# Substitutions in a nanobody modelled against phage excisionase

A helical glutamate, met by both a threonine and an arginine of the starting nanobody (VHH), marked the binding site on the target, a phage excisionase from Betaproteobacteria. All structures and outcomes described here were computed, and none was measured.

Target sequence: MKWVKLTKYCALSGDTPDAVYAKNRKRIWIEGIHYRKVEDGCIWINIEEVEKWVAQVPVQPQQRHVA

Starting nanobody: QVQLVESGGGLVQAGGSLRLSCAVSGRTSGIRAMGWFRQAPGKEREFVATIFVILDYTLYADSVKGRFTISRDTAKNMVFLQMNSLKIEDTALYYCAVRRKLSPDSDDYFGYRQYWGQGTQVTVSS

Computed backbone of the complex, before any changes:
Amino acid sequence: MKWVKLTKYCALSGDTPDAVYAKNRKRIWIEGIHYRKVEDGCIWINIEEVEKWVAQVPVQPQQRHVA
Amino acid sequence: QVQLVESGGGLVQAGGSLRLSCAVSGRTSGIRAMGWFRQAPGKEREFVATIFVILDYTLYADSVKGRFTISRDTAKNMVFLQMNSLKIEDTALYYCAVRRKLSPDSDDYFGYRQYWGQGTQVTVSS
Repeated sequence: MKWVKLTKYCALSGDTPDAVYAKNRKRIWIEGIHYRKVEDGCIWINIEEVEKWVAQVPVQPQQRHVA
Repeated sequence: QVQLVESGGGLVQAGGSLRLSCAVSGRTSGIRAMGWFRQAPGKEREFVATIFVILDYTLYADSVKGRFTISRDTAKNMVFLQMNSLKIEDTALYYCAVRRKLSPDSDDYFGYRQYWGQGTQVTVSS
């Protein structure tokens, strides 16, 4: 199953709901592709599309190593 | 912080098999996913396979389903890609990658950090 509720996606991936909300609000993820908001307000994540998106991010934001 | 060392690449004829390995060391706590991605010359990097460490849940790109198998060795912090029935279009630099959960950070819209290996070349000849 490629679509999972937000809570399961976060448990599997280690992503957080706030980080997901931010990606959605900034249109980094696209409704209908990476996520779907159903009428009751629940968010579903297409985890296969997220993996395809992860492959396409050429430079993920990296925090500098803190010495 | 996280070191990834891929091995097992090489030259193989179409229809052949290769097994890629990736040793993961350094700061390995919080790893939630391990995977393989590939980049052919002149193309963007593409997803191949991911295993989520919770439940060992696996995902594959459609182009490799039925031919490639991702697995891991928990005791050794290794992830593998068994590649069977190789095709010329599988030729690429194959990257191992891991995803670690980050501490919460309101300045970052990623809940994780992705670490990449340097890649191992797979070349499939006719």

Numbering runs sequentially along each chain rather than by an antibody scheme, making that glutamate target Glu51. Each design was compared with the parent sequence, the best design up to that point.

## R113G

R113G was flagged for a large predicted loss of affinity. Arg113 in CDR3 had only grazed target Gln60 and Gln63, yet the glycine variant could not be placed reliably. Those marginal contacts did not explain the loss, although glycine may have loosened the loop.

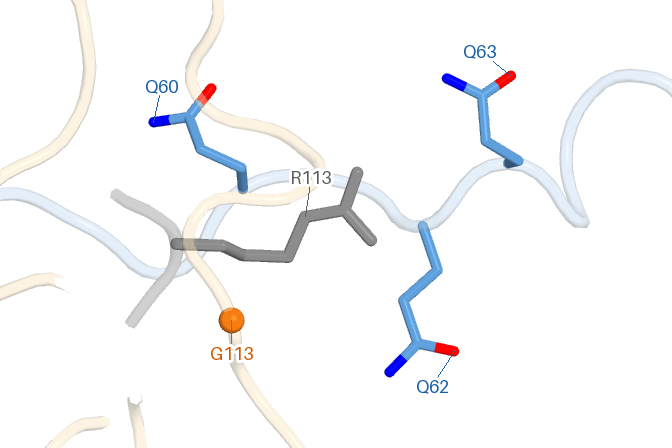
R113G beside target Gln60, Gln62 and Gln63, with the old side chain gray, the new one orange and target residues blue. Dashes in these pictures mark polar contacts in a single prediction; some don't hold up in repeat predictions, and the text doesn't count them.

## T50R/K101T/Q114L

The binder with T50R/K101T/Q114L was predicted to be much weaker than the parent sequence. In CDR2, Arg50 replaced threonine's hydrogen bond to target Glu51 with a salt bridge. In CDR3, Thr101 lost lysine's contact with target Gly14, while Leu114 kept target Val54 and added Val57. The added contacts did not rescue the combination, and no single substitution could be blamed.

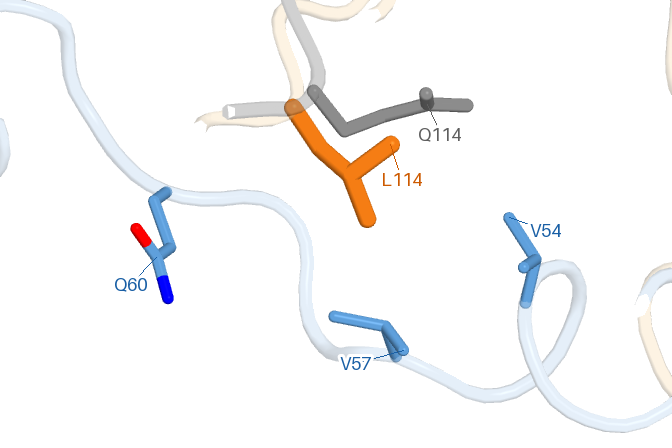
Q114L with target Val54, Val57 and Gln60.

## R113N

With R113N, the complex was expected to be far less stable. Asn113 made no lasting contact, and the binder shifted, losing the backbone hydrogen bond from its framework Arg45 to target Gln56 and packing against target Ser13 and Asp15. Together with the glycine result, this suggested that Arg113 supported the binding geometry indirectly.

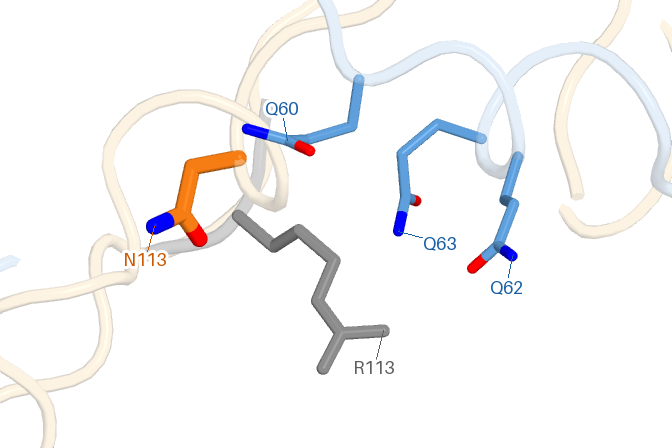
R113N with target Gln60, Gln62 and Gln63.

## R99Y

In terms of predicted binding, R99Y was a large step backward. Arg99 in CDR3 had formed a salt bridge with target Glu51 and rested against Val54. Neutral tyrosine cannot supply that charge pairing, which may be why no dependable binding mode emerged.

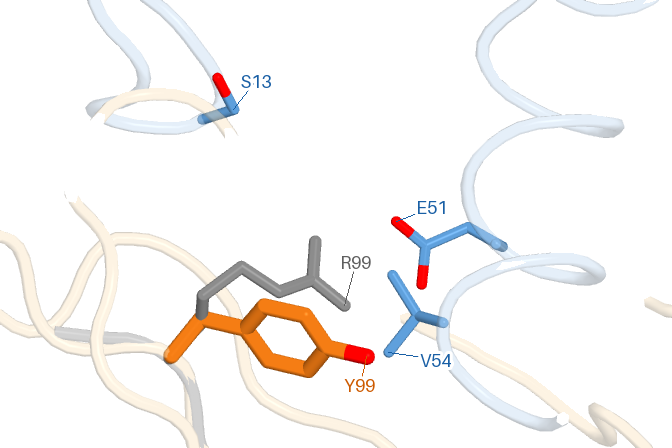
R99Y overlaid on the parent pose, with target Ser13, Glu51 and Val54.

## R32Y/T50R/Y57K

The prediction for R32Y/T50R/Y57K pointed to a large affinity loss. Arg32 in CDR1 had hydrogen-bonded to the backbone of target Ala11, while in CDR2 Thr50 had bonded to target Glu51 and Tyr57 had lain against target Ile47. The variant's position was uncertain, and the three effects could not be separated.

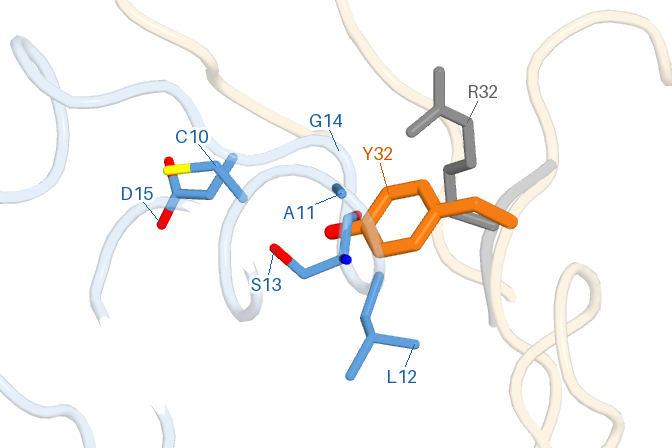
R32Y overlaid on the parent pose, with target Ala11, Ser13 and Gly14.

## R32I

The R32I binder was modelled as weaker than the parent sequence. Ile32 still touched target Ser13 but lost Gly14 and the hydrogen bond to the Ala11 backbone. A shorter side chain with no hydrogen-bond donor probably suited this helix end less well.

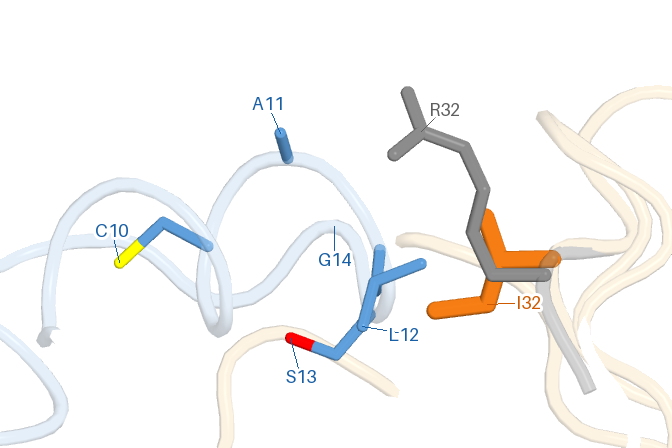
R32I with target Ala11, Ser13 and Gly14.

## T50K/K101S/Y109D

Adding T50K/K101S/Y109D made the computed complex much less stable, with no well-defined arrangement. Tyr109 in CDR3 had packed against target Lys23 and Ile28, with a backbone hydrogen bond to Lys23. Aspartate offered a complementary charge but little packing surface. The simultaneous changes facing target Glu51 and Gly14 could equally have been responsible.

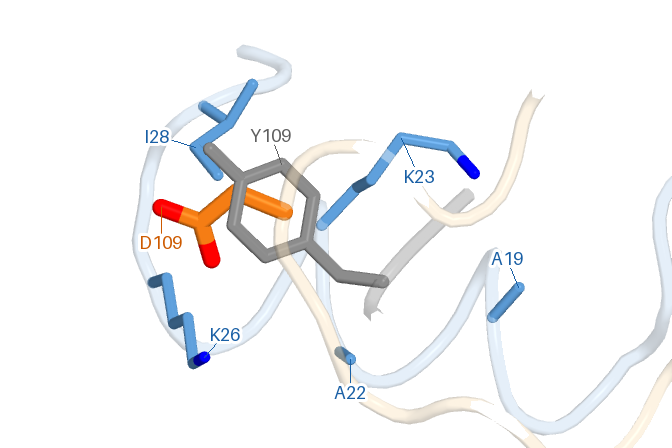
Y109D overlaid on the parent pose, with target Lys23, Lys26 and Ile28.

## R99K/K101L/Y109E

For modelled binding, R99K/K101L/Y109E was a major setback. The replaced residues had contacted target Glu51, Gly14 and Lys23, respectively, and the variant found no convincing placement. Keeping a positive charge at binder position 99 was therefore insufficient in this combination.

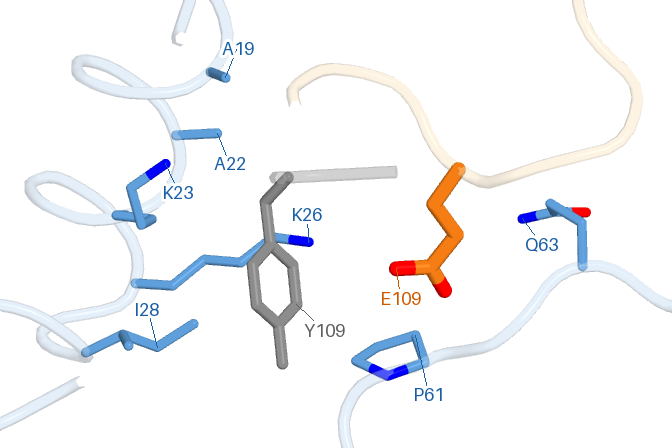
Y109E overlaid on the parent pose, with target Lys23, Lys26 and Ile28.

## Y109M/F110L/Q114L

Y109M/F110L/Q114L was flagged for a predicted affinity gain and became the parent sequence. Met109 gave up tyrosine's contacts and only brushed target Ala19 and Ala22. Leu110 grazed target Ala19, where phenylalanine had lightly touched Asp15, Ala19 and Lys23. Leu114 reached target Val57 as well as Val54. Matching leucine to these nonpolar valines was a plausible source of the gain, but it was not tested alone.

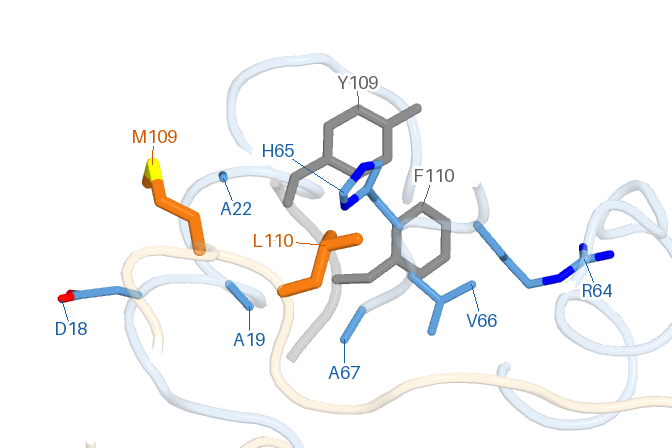
Y109M/F110L near target Ala19 and Ala22, with the previous binder overlaid on the new pose.

## F52S/Y57L/M109D

The binder carrying F52S/Y57L/M109D was predicted to be weaker than the new parent sequence, and it docked differently. In CDR2, Phe52 had covered target Leu12 and Ser13, and Tyr57 had covered target Leu12 and Ile47. Ser52 instead hydrogen-bonded to target Glu51, Leu57 moved against target Glu48, Glu51 and Lys52, and Asp109 had no stable partner. Losing aromatic cover over a nonpolar patch may have driven the rearrangement.

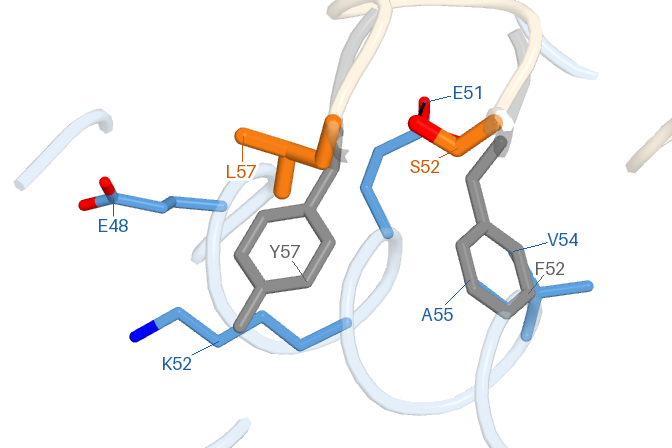
F52S/Y57L near target Glu48, Glu51 and Lys52, with the previous binder overlaid on the new pose.

## L110F

With L110F, the complex was expected to be more stable, and this design became the parent sequence. Whereas Leu110 had skimmed target Ala19, the restored phenylalanine packed against target Trp53 and Val57, probably benefiting from its larger aromatic surface. It had lacked these contacts in the starting nanobody, suggesting that its role depended on the retained Met109, Leu114 or both.

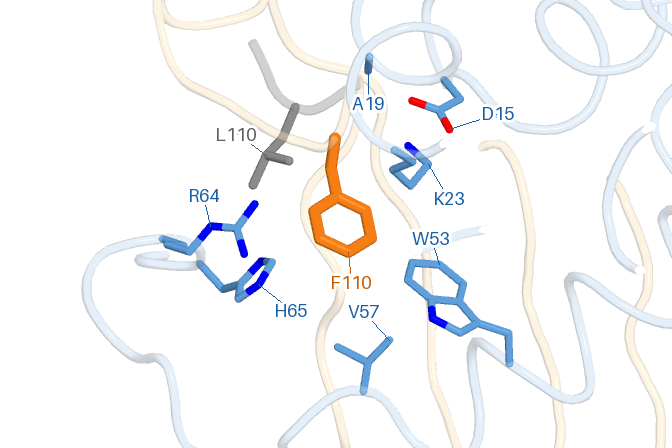
L110F with target Ala19, Trp53 and Val57.

## L59F/R99K/Y115H

In predicted binding, L59F/R99K/Y115H fell far behind the parent sequence. Leu59 in CDR2 had contacted target Lys2 and Ile47, Arg99 had paired with target Glu51, and Tyr115 in CDR3 had made no persistent contact. The variant could not be positioned reliably. Lysine's shorter reach toward Glu51 was one possible cause.

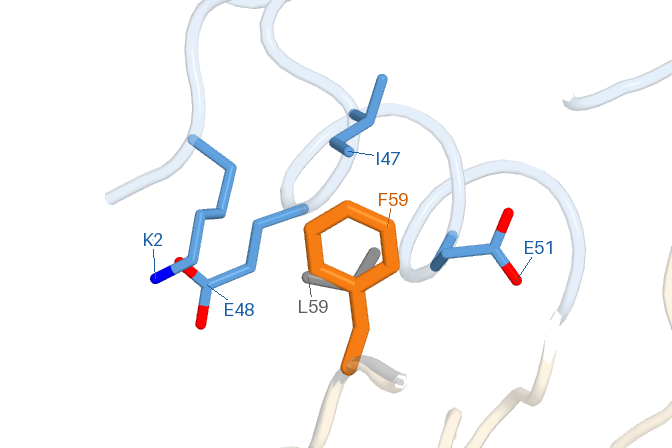
L59F overlaid on the parent pose, with target Lys2, Ile47 and Glu51.

## G111I

The prediction for G111I indicated an affinity loss. Ile111 in CDR3 packed against target Gly14, Asp15 and Thr16, but glycine's backbone hydrogen bond to Asp15 disappeared. The branched side chain may have kept the main chain from approaching this target loop.

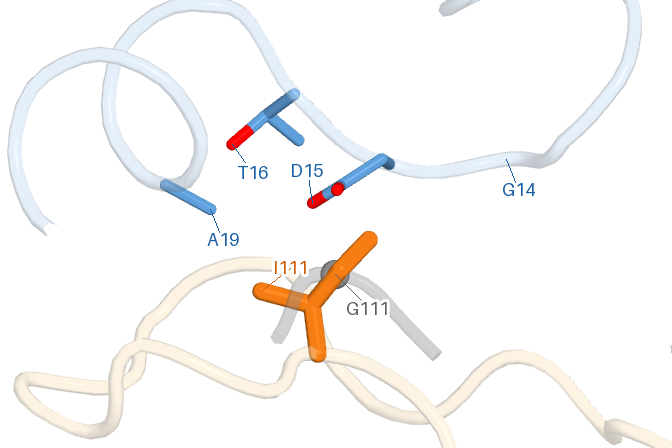
G111I with target Gly14, Asp15 and Thr16.

## T50L

The T50L binder was computed to be much weaker than the parent sequence. Leu50 still touched target Glu51 but could not hydrogen-bond to it. Elsewhere, binder Lys101 lost target Gly14, and Met109 lost target Ala22 and Lys26. A small hydroxyl-bearing residue seemed to fit best here, consistent with the earlier designs containing arginine or lysine.

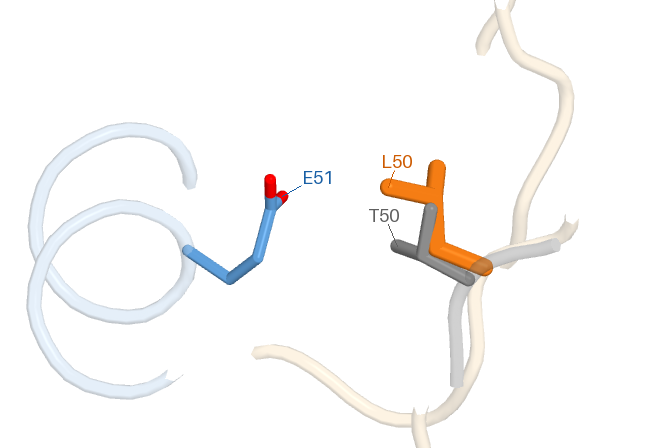
T50L with target Glu51.

## R99E/Y112R/R113K

On acquiring R99E/Y112R/R113K, the binder formed a far less stable modelled complex. Glu99 placed a negative charge beside target Glu51, replacing the salt bridge with a likely repulsion. Tyr112 in CDR3 had lain on target Gly14 and Asp15, whereas Arg112 formed its own salt bridge to target Glu51 and a hydrogen bond to Tyr9. Lys113 remained peripheral. Supplying arginine from another position apparently did not compensate.

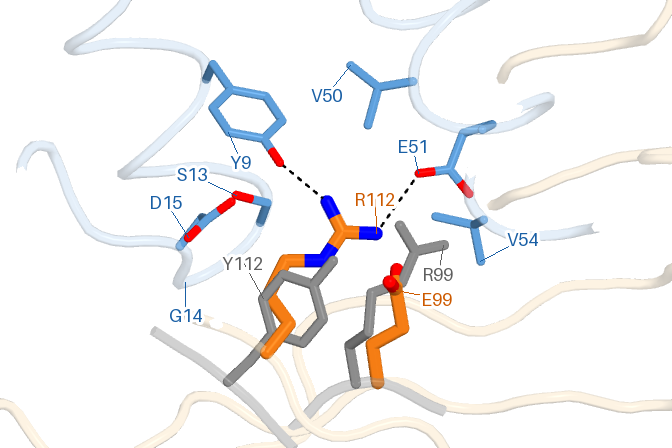
R99E/Y112R with target Tyr9, Asp15 and Glu51.

## T50H/K101Y/G111S

For computed binding, T50H/K101Y/G111S was a large step backward. Bulkier residues replaced the binder's partners for target Glu51, Gly14 and Asp15, and no trustworthy arrangement resulted. Crowding was a possible cause, but it could not be traced to one position.

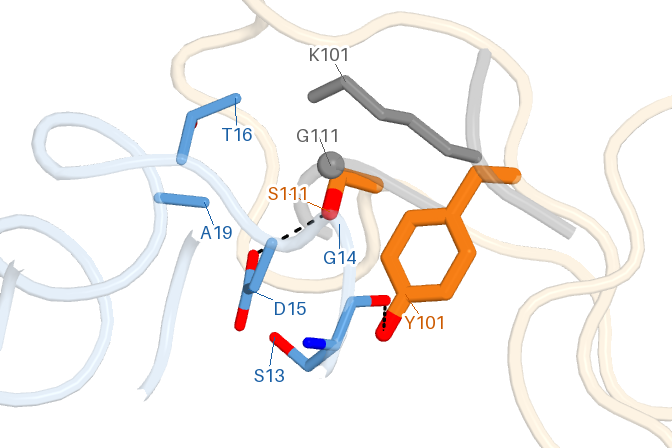
K101Y/G111S with target Gly14, Asp15 and Thr16.

## L59M/R99K/F110Y

L59M/R99K/F110Y was flagged for a large predicted drop in affinity. The substitutions altered the residues facing target Ile47 and Glu51 and added a hydroxyl to the ring against target Trp53 and Val57. The binding mode was unresolved, as in every design containing R99K, although that substitution was never examined alone.

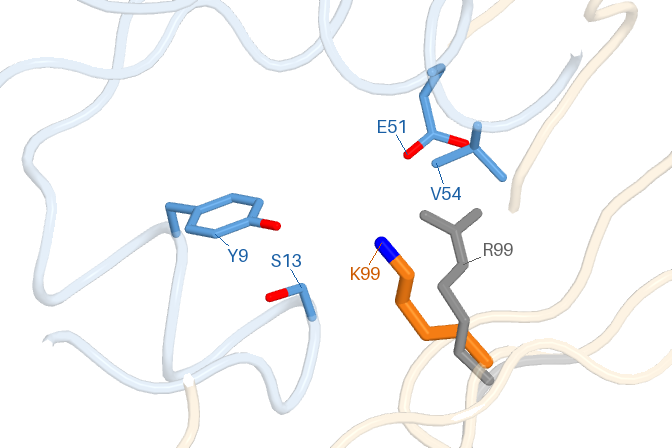
R99K overlaid on the parent pose, with target Tyr9, Glu51 and Val54.

## F52K

The binder with F52K was predicted to be far weaker than the parent sequence. Phe52 had rested on target Leu12 and Ser13, and the lysine variant had no clear placement. As with serine earlier, a polar residue probably could not replace the ring's nonpolar packing.

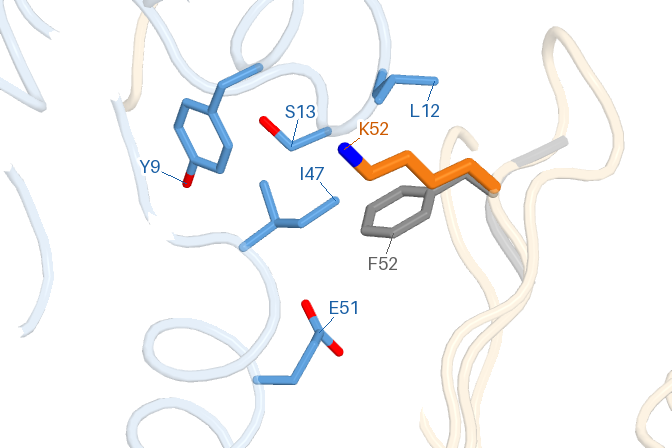
F52K overlaid on the parent pose, with target Leu12, Ser13 and Ile47.

## The resulting sequence and the target's preferences

The best design arose at the L110F step and differed from the start only by Y109M/Q114L. It was predicted to bind far better than the starting nanobody, through a confidently modelled interface.

Final nanobody: QVQLVESGGGLVQAGGSLRLSCAVSGRTSGIRAMGWFRQAPGKEREFVATIFVILDYTLYADSVKGRFTISRDTAKNMVFLQMNSLKIEDTALYYCAVRRKLSPDSDDMFGYRLYWGQGTQVTVSS

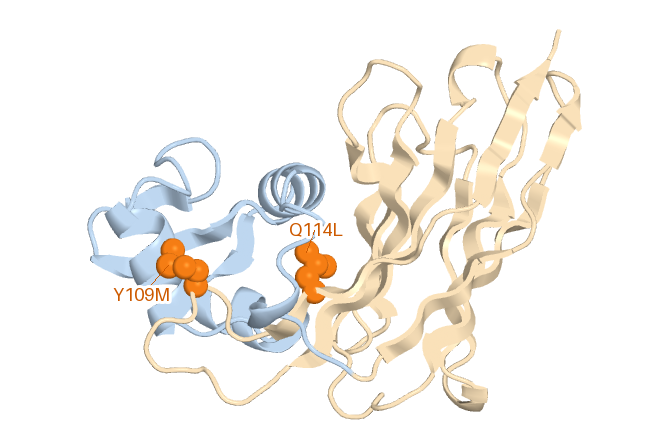
The final complex, with the target pale blue, the binder pale orange and the Y109M/Q114L side chains as orange spheres.

The predictions favored a binder that met target Glu51 with a small hydrogen-bonding residue, Thr50, and a salt bridge from Arg99. They also favored nonpolar packing around that pair: binder Phe52 and Tyr57 over target Leu12 and its surroundings, binder Phe110 and Leu114 on the patch formed by target Trp53, Val54 and Val57, and binder Met109 along target Ala22, Lys23, Lys26 and Ile28. Near target Ser13 to Asp15, they preferred the binder's long, polar Arg32 and compact Gly111 to isoleucine. Framework Phe37, Arg45 and Phe47 also contacted the target but were never varied.

The predictions disfavored larger residues at binder position 50, replacement of Arg99, polar residues at position 52, and glycine or asparagine in place of Arg113, despite that arginine's scant contact. New salt bridges or extra packing did not improve predicted binding in designs that also gave up the existing bonds to target Glu51 or Asp15.